# Reading a nanobody interface with a YdhG-like protein

A leucine on a helix, with glutamates on neighbouring turns, marks this site on a bacterial YdhG-like domain-containing protein. The binder is a nanobody, numbered sequentially rather than by an antibody scheme. All structures and binding changes here are computed, and none is confirmed by measurement.

Target: MNIINQFIKDKIKEEHQPIFLKFRSLIKAKFPTLKEEMRGGTEKYYGVPVYRHNRIIISVSPTLKGITFSFTDGKQFEDKYKLLEGVGKKSLNLRLSDPKDYKDEILEYYILQAIELDNK

Starting nanobody: QVQLVESGGGLVQAGGSLRLSCAASGFTTKPRIGWWYRQAPGKEREWVAAIALRSGNTWYADSVKGRFTISRDNAKNTVYLQMNSLKPEDTAVYYCNVQSLSSSGRLLQYWGQGTQVTVSA

Predicted starting complex, target first:
Amino acid sequence: MNIINQFIKDKIKEEHQPIFLKFRSLIKAKFPTLKEEMRGGTEKYYGVPVYRHNRIIISVSPTLKGITFSFTDGKQFEDKYKLLEGVGKKSLNLRLSDPKDYKDEILEYYILQAIELDNK
Amino acid sequence: QVQLVESGGGLVQAGGSLRLSCAASGFTTKPRIGWWYRQAPGKEREWVAAIALRSGNTWYADSVKGRFTISRDNAKNTVYLQMNSLKPEDTAVYYCNVQSLSSSGRLLQYWGQGTQVTVSA
Repeated sequence: MNIINQFIKDKIKEEHQPIFLKFRSLIKAKFPTLKEEMRGGTEKYYGVPVYRHNRIIISVSPTLKGITFSFTDGKQFEDKYKLLEGVGKKSLNLRLSDPKDYKDEILEYYILQAIELDNK
Repeated sequence: QVQLVESGGGLVQAGGSLRLSCAASGFTTKPRIGWWYRQAPGKEREWVAAIALRSGNTWYADSVKGRFTISRDNAKNTVYLQMNSLKPEDTAVYYCNVQSLSSSGRLLQYWGQGTQVTVSA
């Protein structure tokens, strides 16, 4: 069982798992240049899934209330949906708590900008 | 209407080079990401290279790194794939793909018809 599949099983509440599974399918289908990895963690503590080109541009964190997608360069995004939140200098977060709020078109809009802003 | 026209495929001996072109027309908003994919007989289609058309940043599949170079000419709305040191394993139909955002922010994807590349031993 690969480490991402184990993370899903162990660390994401069953009710929130569809959010991340849909995101993974979208990445594989439309943004396959992004390498999926686990960032951080130790032998006793898991890290989180991240998505990389030259650097990590998306991190995914489960919470008690849902899934948080952190976009490393989110402050530079155009945000027509007004869904990005946070006080970081460069990053912003998209927080989804209900799988019914997940829309491929919303994620595509942000993911494409993350890719465009990735630098070497 | 959006059209992508690939050219430059053909038959080449191992070790040789080819340059593929993908000319894009009919876009109402500027294209954002250019891609080359390929599909060998009996295999699934796979990405080969991508370029962010505004910044020029590029990405390559491990199997082609160091041998292939993706580039663009934004004035001509054209994406290129320079393929050097070709191997028989590179034999495939090569497809251009372009992603853009509509004015409403929807991801739009367009595919070319494909161009055959055949590398003989």

That leucine is target L112. Each design below alters the binder and is compared with the baseline, the best design so far.

## The helix face and the lysine edge

Binder I33 in CDR1 rests against target L112, and binder N57 in CDR2 hydrogen-bonds to the backbone of target D118. How would I33R+N57D fare against the baseline?

Prediction: Likely far worse, with no reliable pose. Arginine may suit the leucine poorly, and aspartate may repel target D118, but their effects cannot be separated.

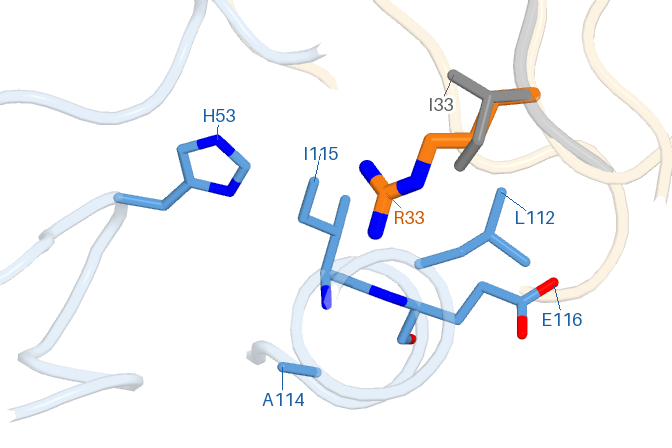
I33R overlaid on the baseline pose near target L112, I115 and E116, with the old side chain gray, the new one orange and target residues blue. Each close-up shows one of several predicted models, with close polar atoms joined by dashes; the text goes by what most predictions agree on, which may be fewer bonds.

Binder Q109 in CDR3 grazes target K30. Does Q109Y gain or lose affinity?

Prediction: It is expected to lose affinity. The tyrosine lies against target K30 and hydrogen-bonds to its backbone, so the added contacts do not explain the loss.

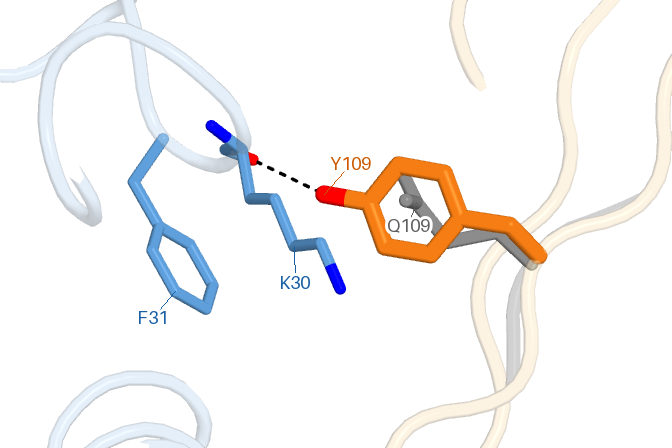
Q109Y beside target K30 and F31.

Should Q109D, replacing the same glutamine beside target K30, be avoided?

Prediction: Yes, computed binding drops, despite a new salt bridge to target K30. Exposed ion pairs often repay little of the cost of shedding water, but since tyrosine also loses, this position may simply prefer a flexible, neutral side chain.

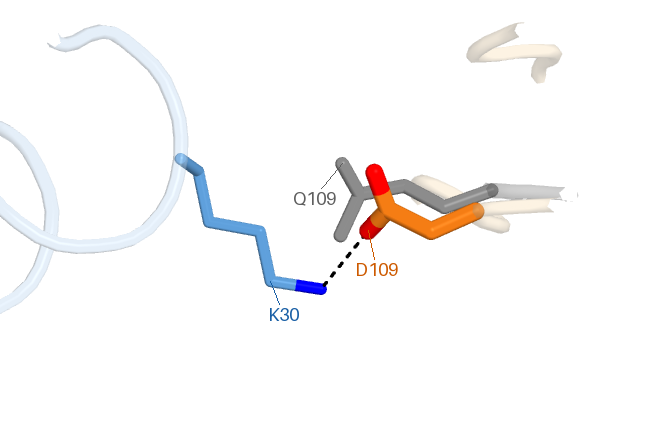
Q109D beside target K30.

Binder I33 contacts target L112, while binder Q99 in CDR3 hydrogen-bonds to the backbone of target K30. True or false: I33M+Q99I would favor binding.

Prediction: False; modelled binding is much worse, and no dependable pose emerges. Isoleucine cannot supply glutamine's side-chain hydrogen bond, and methionine changes the fit against the leucine. Either could be responsible.

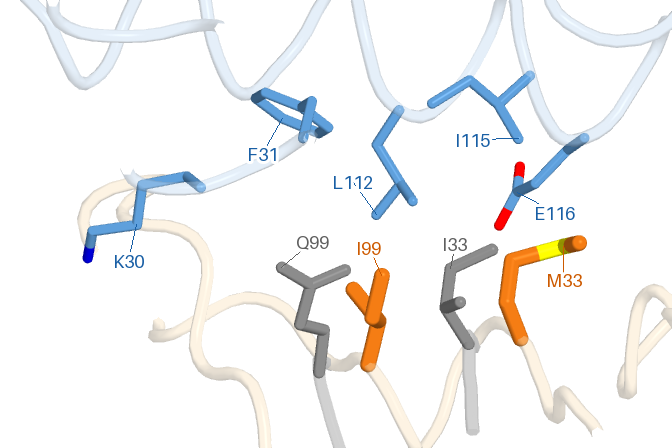
I33M+Q99I near target K30, F31, L112, I115 and E116.

In CDR3, binder L101 leans on target L112, and the backbone of binder S104 hydrogen-bonds to target K80. L101Q+S104P: keep or toss?

Prediction: Toss; predicted binding worsens sharply and the pose becomes uncertain. Glutamine makes a greasy contact polar, while proline restricts the loop and lacks a backbone NH. One or both may matter.

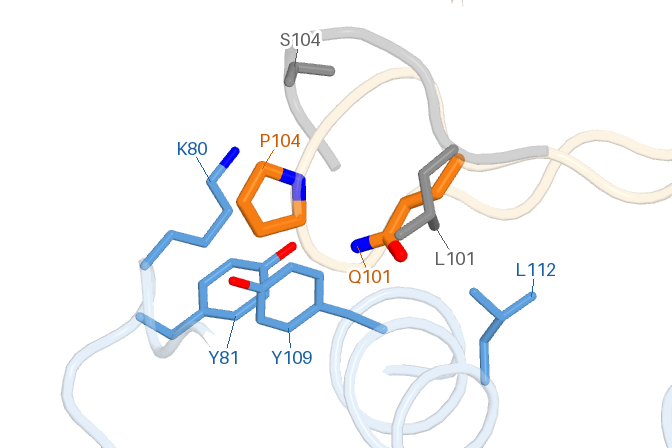
L101Q+S104P overlaid on the baseline pose near target K80, Y81, Y109 and L112.

## The CDR2 flank and the CDR3 loop

Binder A50 in CDR2 only brushes target T33. Were the binder to carry A50Y, how would it fare?

Prediction: Likely far worse, without a trustworthy pose. The alanine lies among binder W35, W47 and W59, which all contact target T33, so a ring here probably crowds them.

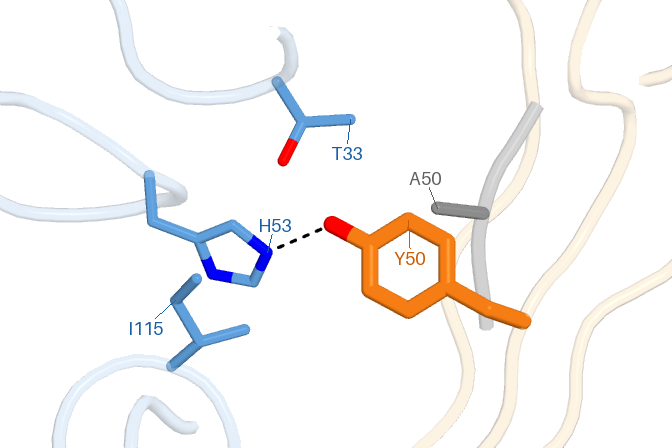
A50Y near target T33, H53 and I115.

Binder S102 in CDR3 makes no lasting target contact. Does S102D gain or lose affinity?

Prediction: Neither; computed affinity is about the same. The aspartate finds no steady partner either and probably faces solvent. The baseline stays.

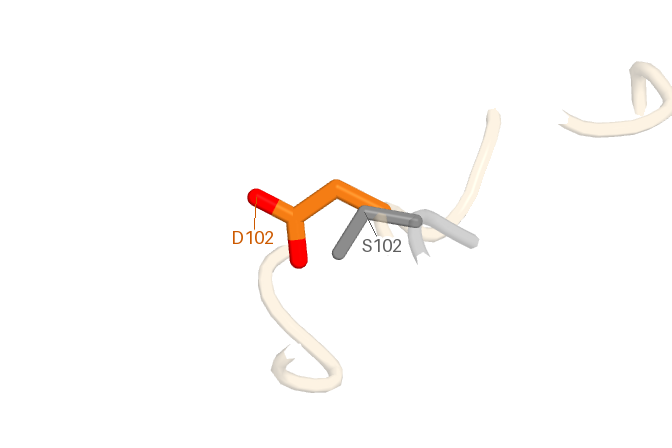
S102D, with no target residue close enough to draw.

Binder A52 in CDR2 just reaches target E116. Should A52L be avoided?

Prediction: No, it boosts predicted binding and becomes the baseline. Leucine settles against target I115, plausibly burying nonpolar surface beyond alanine's reach. Elsewhere, binder Q109 gains contact with target K30, while binder W59 loses its contact with target I115 and its hydrogen bond to target H53.

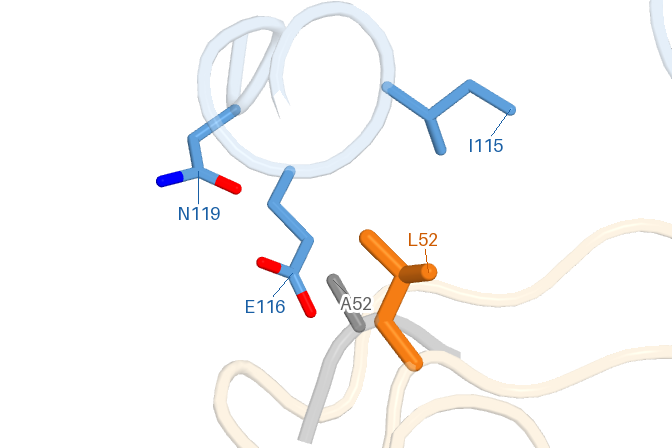
A52L near target I115, E116 and N119.

## CDR1 and CDR3 across the helices

Binder R32 in CDR1 lies against target L112 and E116, forming a salt bridge with the latter. True or false: R32P would favor binding.

Prediction: False; it is expected to disfavor binding strongly, and the model cannot place the binder confidently. Proline gives up arginine's charge and reach, and may also distort CDR1.

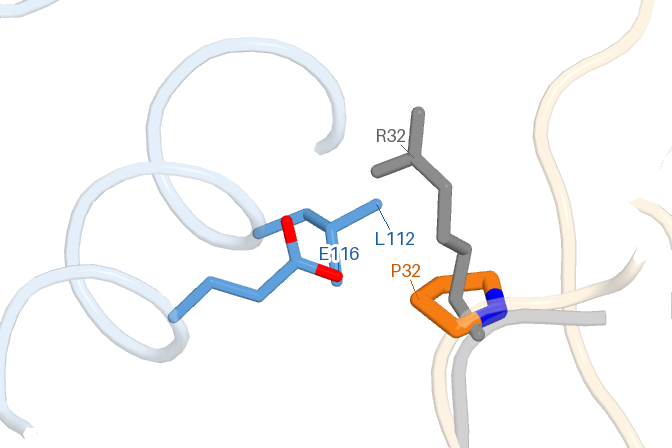
R32P overlaid on the baseline pose near target L112 and E116.

Binder Q99 hydrogen-bonds to the backbone of target K30, and binder Q109 now rests against that lysine. Q99F+Q109D: keep or toss?

Prediction: Toss; modelled binding falls steeply, with no reliable pose. Q109D alone cost less on the earlier baseline, suggesting that phenylalanine adds harm. Both nonpolar replacements of binder Q99 remove its hydrogen bond, though neither is tested alone.

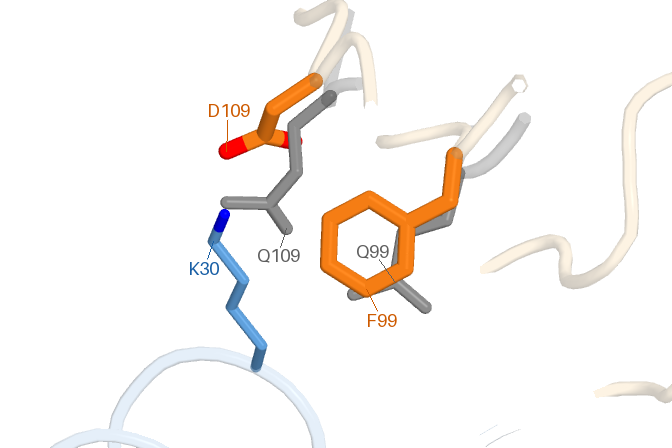
Q99F+Q109D overlaid on the baseline pose near target K30.

Binder R32 contacts target L112 and pairs with target E116. Binder L107 in CDR3 nestles against target F31 and E108, with a backbone hydrogen bond to the latter. How would R32M+L107I fare?

Prediction: Likely far worse, with the pose unresolved. Methionine cannot form the salt bridge, and isoleucine's branch near the backbone may spoil the loop's fit. The blame cannot be divided.

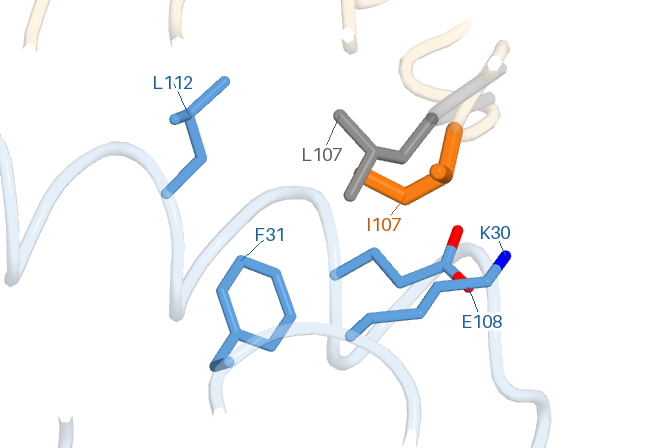
L107I overlaid on the baseline pose near target K30, F31, E108 and L112.

Does R32Y, replacing that same arginine beside target L112 and E116, gain or lose affinity?

Prediction: Neither; predicted affinity is roughly conserved, but in a different pose. Tyrosine contacts target I8, K9 and L21 and hydrogen-bonds to target Q17. This is no evidence that the original site tolerates losing the arginine, and the baseline stays.

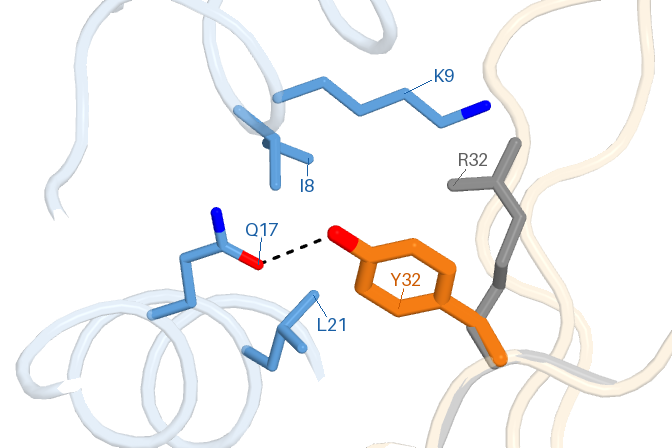
R32Y near target I8, K9, Q17 and L21, with the old binder overlaid on the new pose.

## The loops around the site

Binder N57 now skims target D118, N119 and K120, and binder R106 in CDR3 lightly touches target E105 and E108. Should N57Y+R106H be avoided?

Prediction: Yes, computed binding drops. Tyrosine contacts target N54 and N119, hydrogen-bonding to the former, and histidine meets target E105. Binder L52 gains contact with target E116, and binder S55 hydrogen-bonds to target N119, but binder S104 loses its backbone bond to target K80. That loss, or less positive charge near the glutamates, may outweigh the gains.

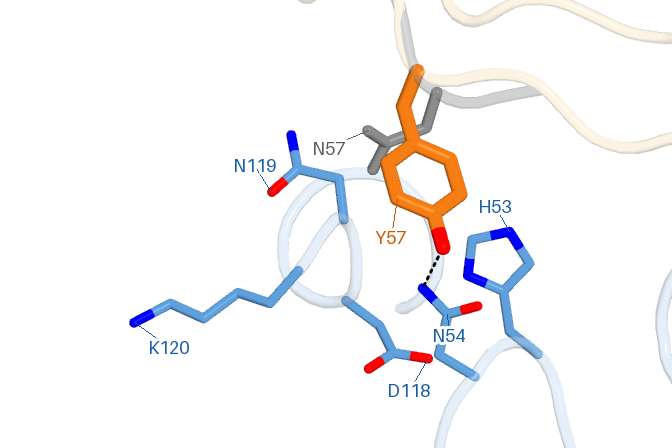
N57Y near target H53, N54, D118, N119 and K120.

Binder W59 in CDR2 rests on target T33 and H53, while binder S102 has no steady partner. True or false: W59Q+S102D would favor binding.

Prediction: True; modelled binding improves, and both substitutions enter the baseline. Glutamine keeps both contacts and adds a hydrogen bond to target N54, while binder R54 gains a salt bridge to target E116. The aspartate remains unpartnered and was neutral alone on the earlier baseline, so W59Q is the likelier cause, perhaps because an amide suits this polar loop.

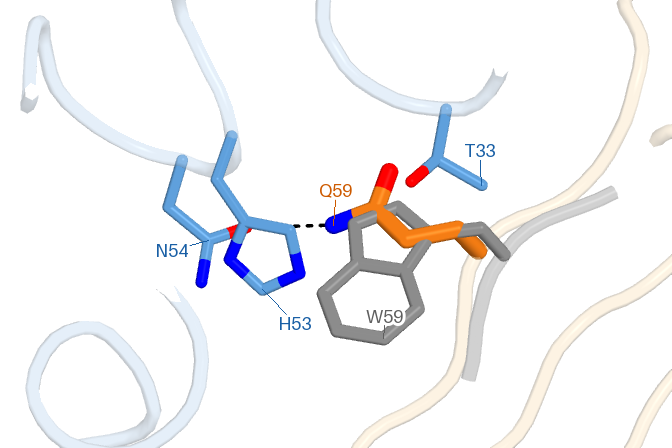
W59Q beside target T33, H53 and N54.

In this baseline, binder Q109 grazes target A29 and K30. Q109Y: keep or toss?

Prediction: Toss; predicted binding worsens again. The ring lies against target K30, this time without the hydrogen bond, and the contacts still offer no explanation.

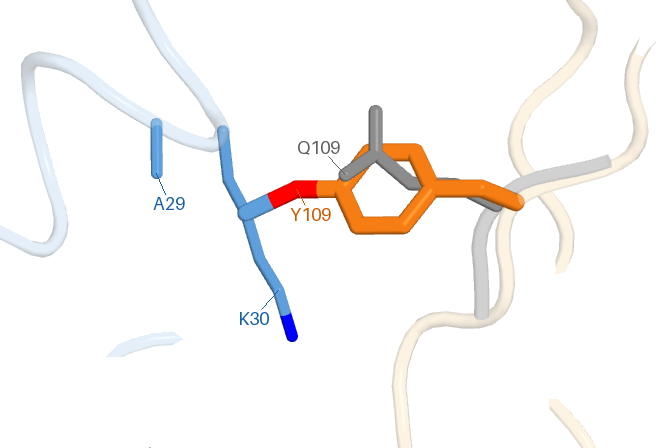
Q109Y near target A29 and K30.

Binder A50 still makes only glancing contact with target T33. How would A50H fare?

Prediction: Likely far worse, with no dependable pose. Histidine fares like tyrosine even with the smaller binder Q59 nearby, which suggests there is no room for a ring.

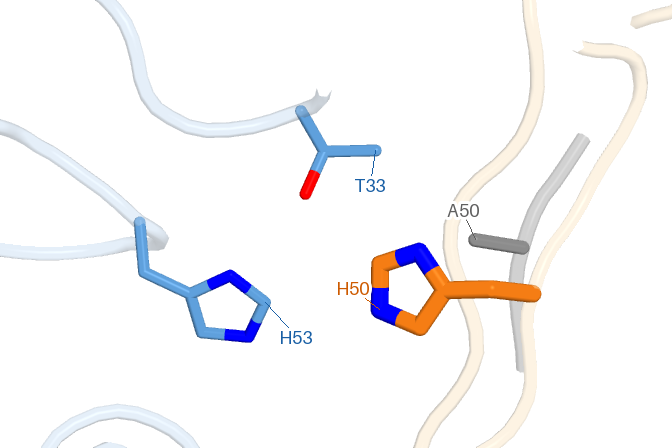
A50H near target T33 and H53.

Binder G105 in CDR3 brushes target K80 and E105, and binder Q109 skims target A29 and K30. Does G105A+Q109Y gain or lose affinity?

Prediction: It is expected to lose affinity. Alanine meets target K80 and Y109, and the new tyrosine meets target K30, but binder L107 loses its backbone hydrogen bonds to target K30 and E108. Q109Y already loses alone, so alanine's share is unclear.

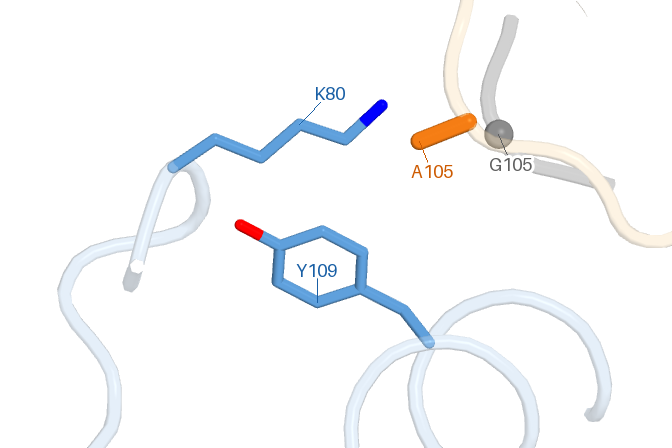
G105A near target K80 and Y109.

## The whole interface

The best design carries A52L+W59Q+S102D. It is predicted to bind better than the start, with a confidently modelled interface.

Final nanobody: QVQLVESGGGLVQAGGSLRLSCAASGFTTKPRIGWWYRQAPGKEREWVAAILLRSGNTQYADSVKGRFTISRDNAKNTVYLQMNSLKPEDTAVYYCNVQSLDSSGRLLQYWGQGTQVTVSA

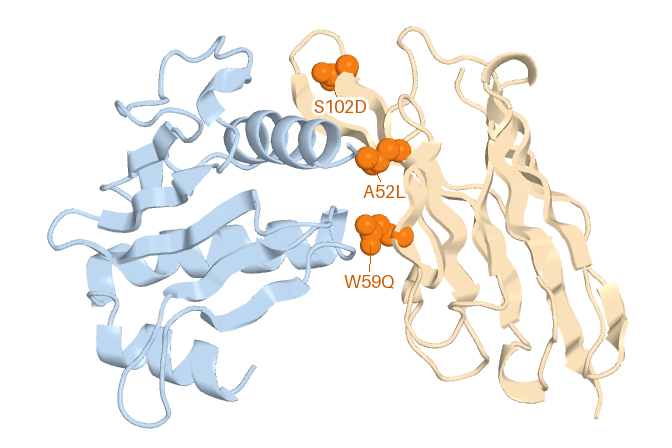
The final complex, with the target pale blue, the binder pale orange and side chains that differ from the start as orange spheres.

The predictions favor nonpolar cover for the target's helix, with binder I33 and L101 on target L112 and binder L52 on target I115. Positive side chains suit the neighbouring glutamates: binder R32 and R54 pair with target E116, and binder R106 lies against target E105.

At the lysine edge, they favor keeping binder Q99 for its hydrogen bond to target K30, and binder L107, which contacts target F31 and bonds through its backbone to target K30 and E108. Binder W35 and W47, never varied, cover target P32 and T33, while a polar glutamine at binder position 59 reaches target N54. Binder position 102 accepts serine or aspartate.

The predictions argue against rings at binder position 50, tyrosine or aspartate at binder position 109, and replacing binder R32. Evidence for keeping binder I33, Q99, L101 and L107 is less direct, since each changes only in paired substitutions. An added contact or salt bridge is not enough by itself to improve predicted binding.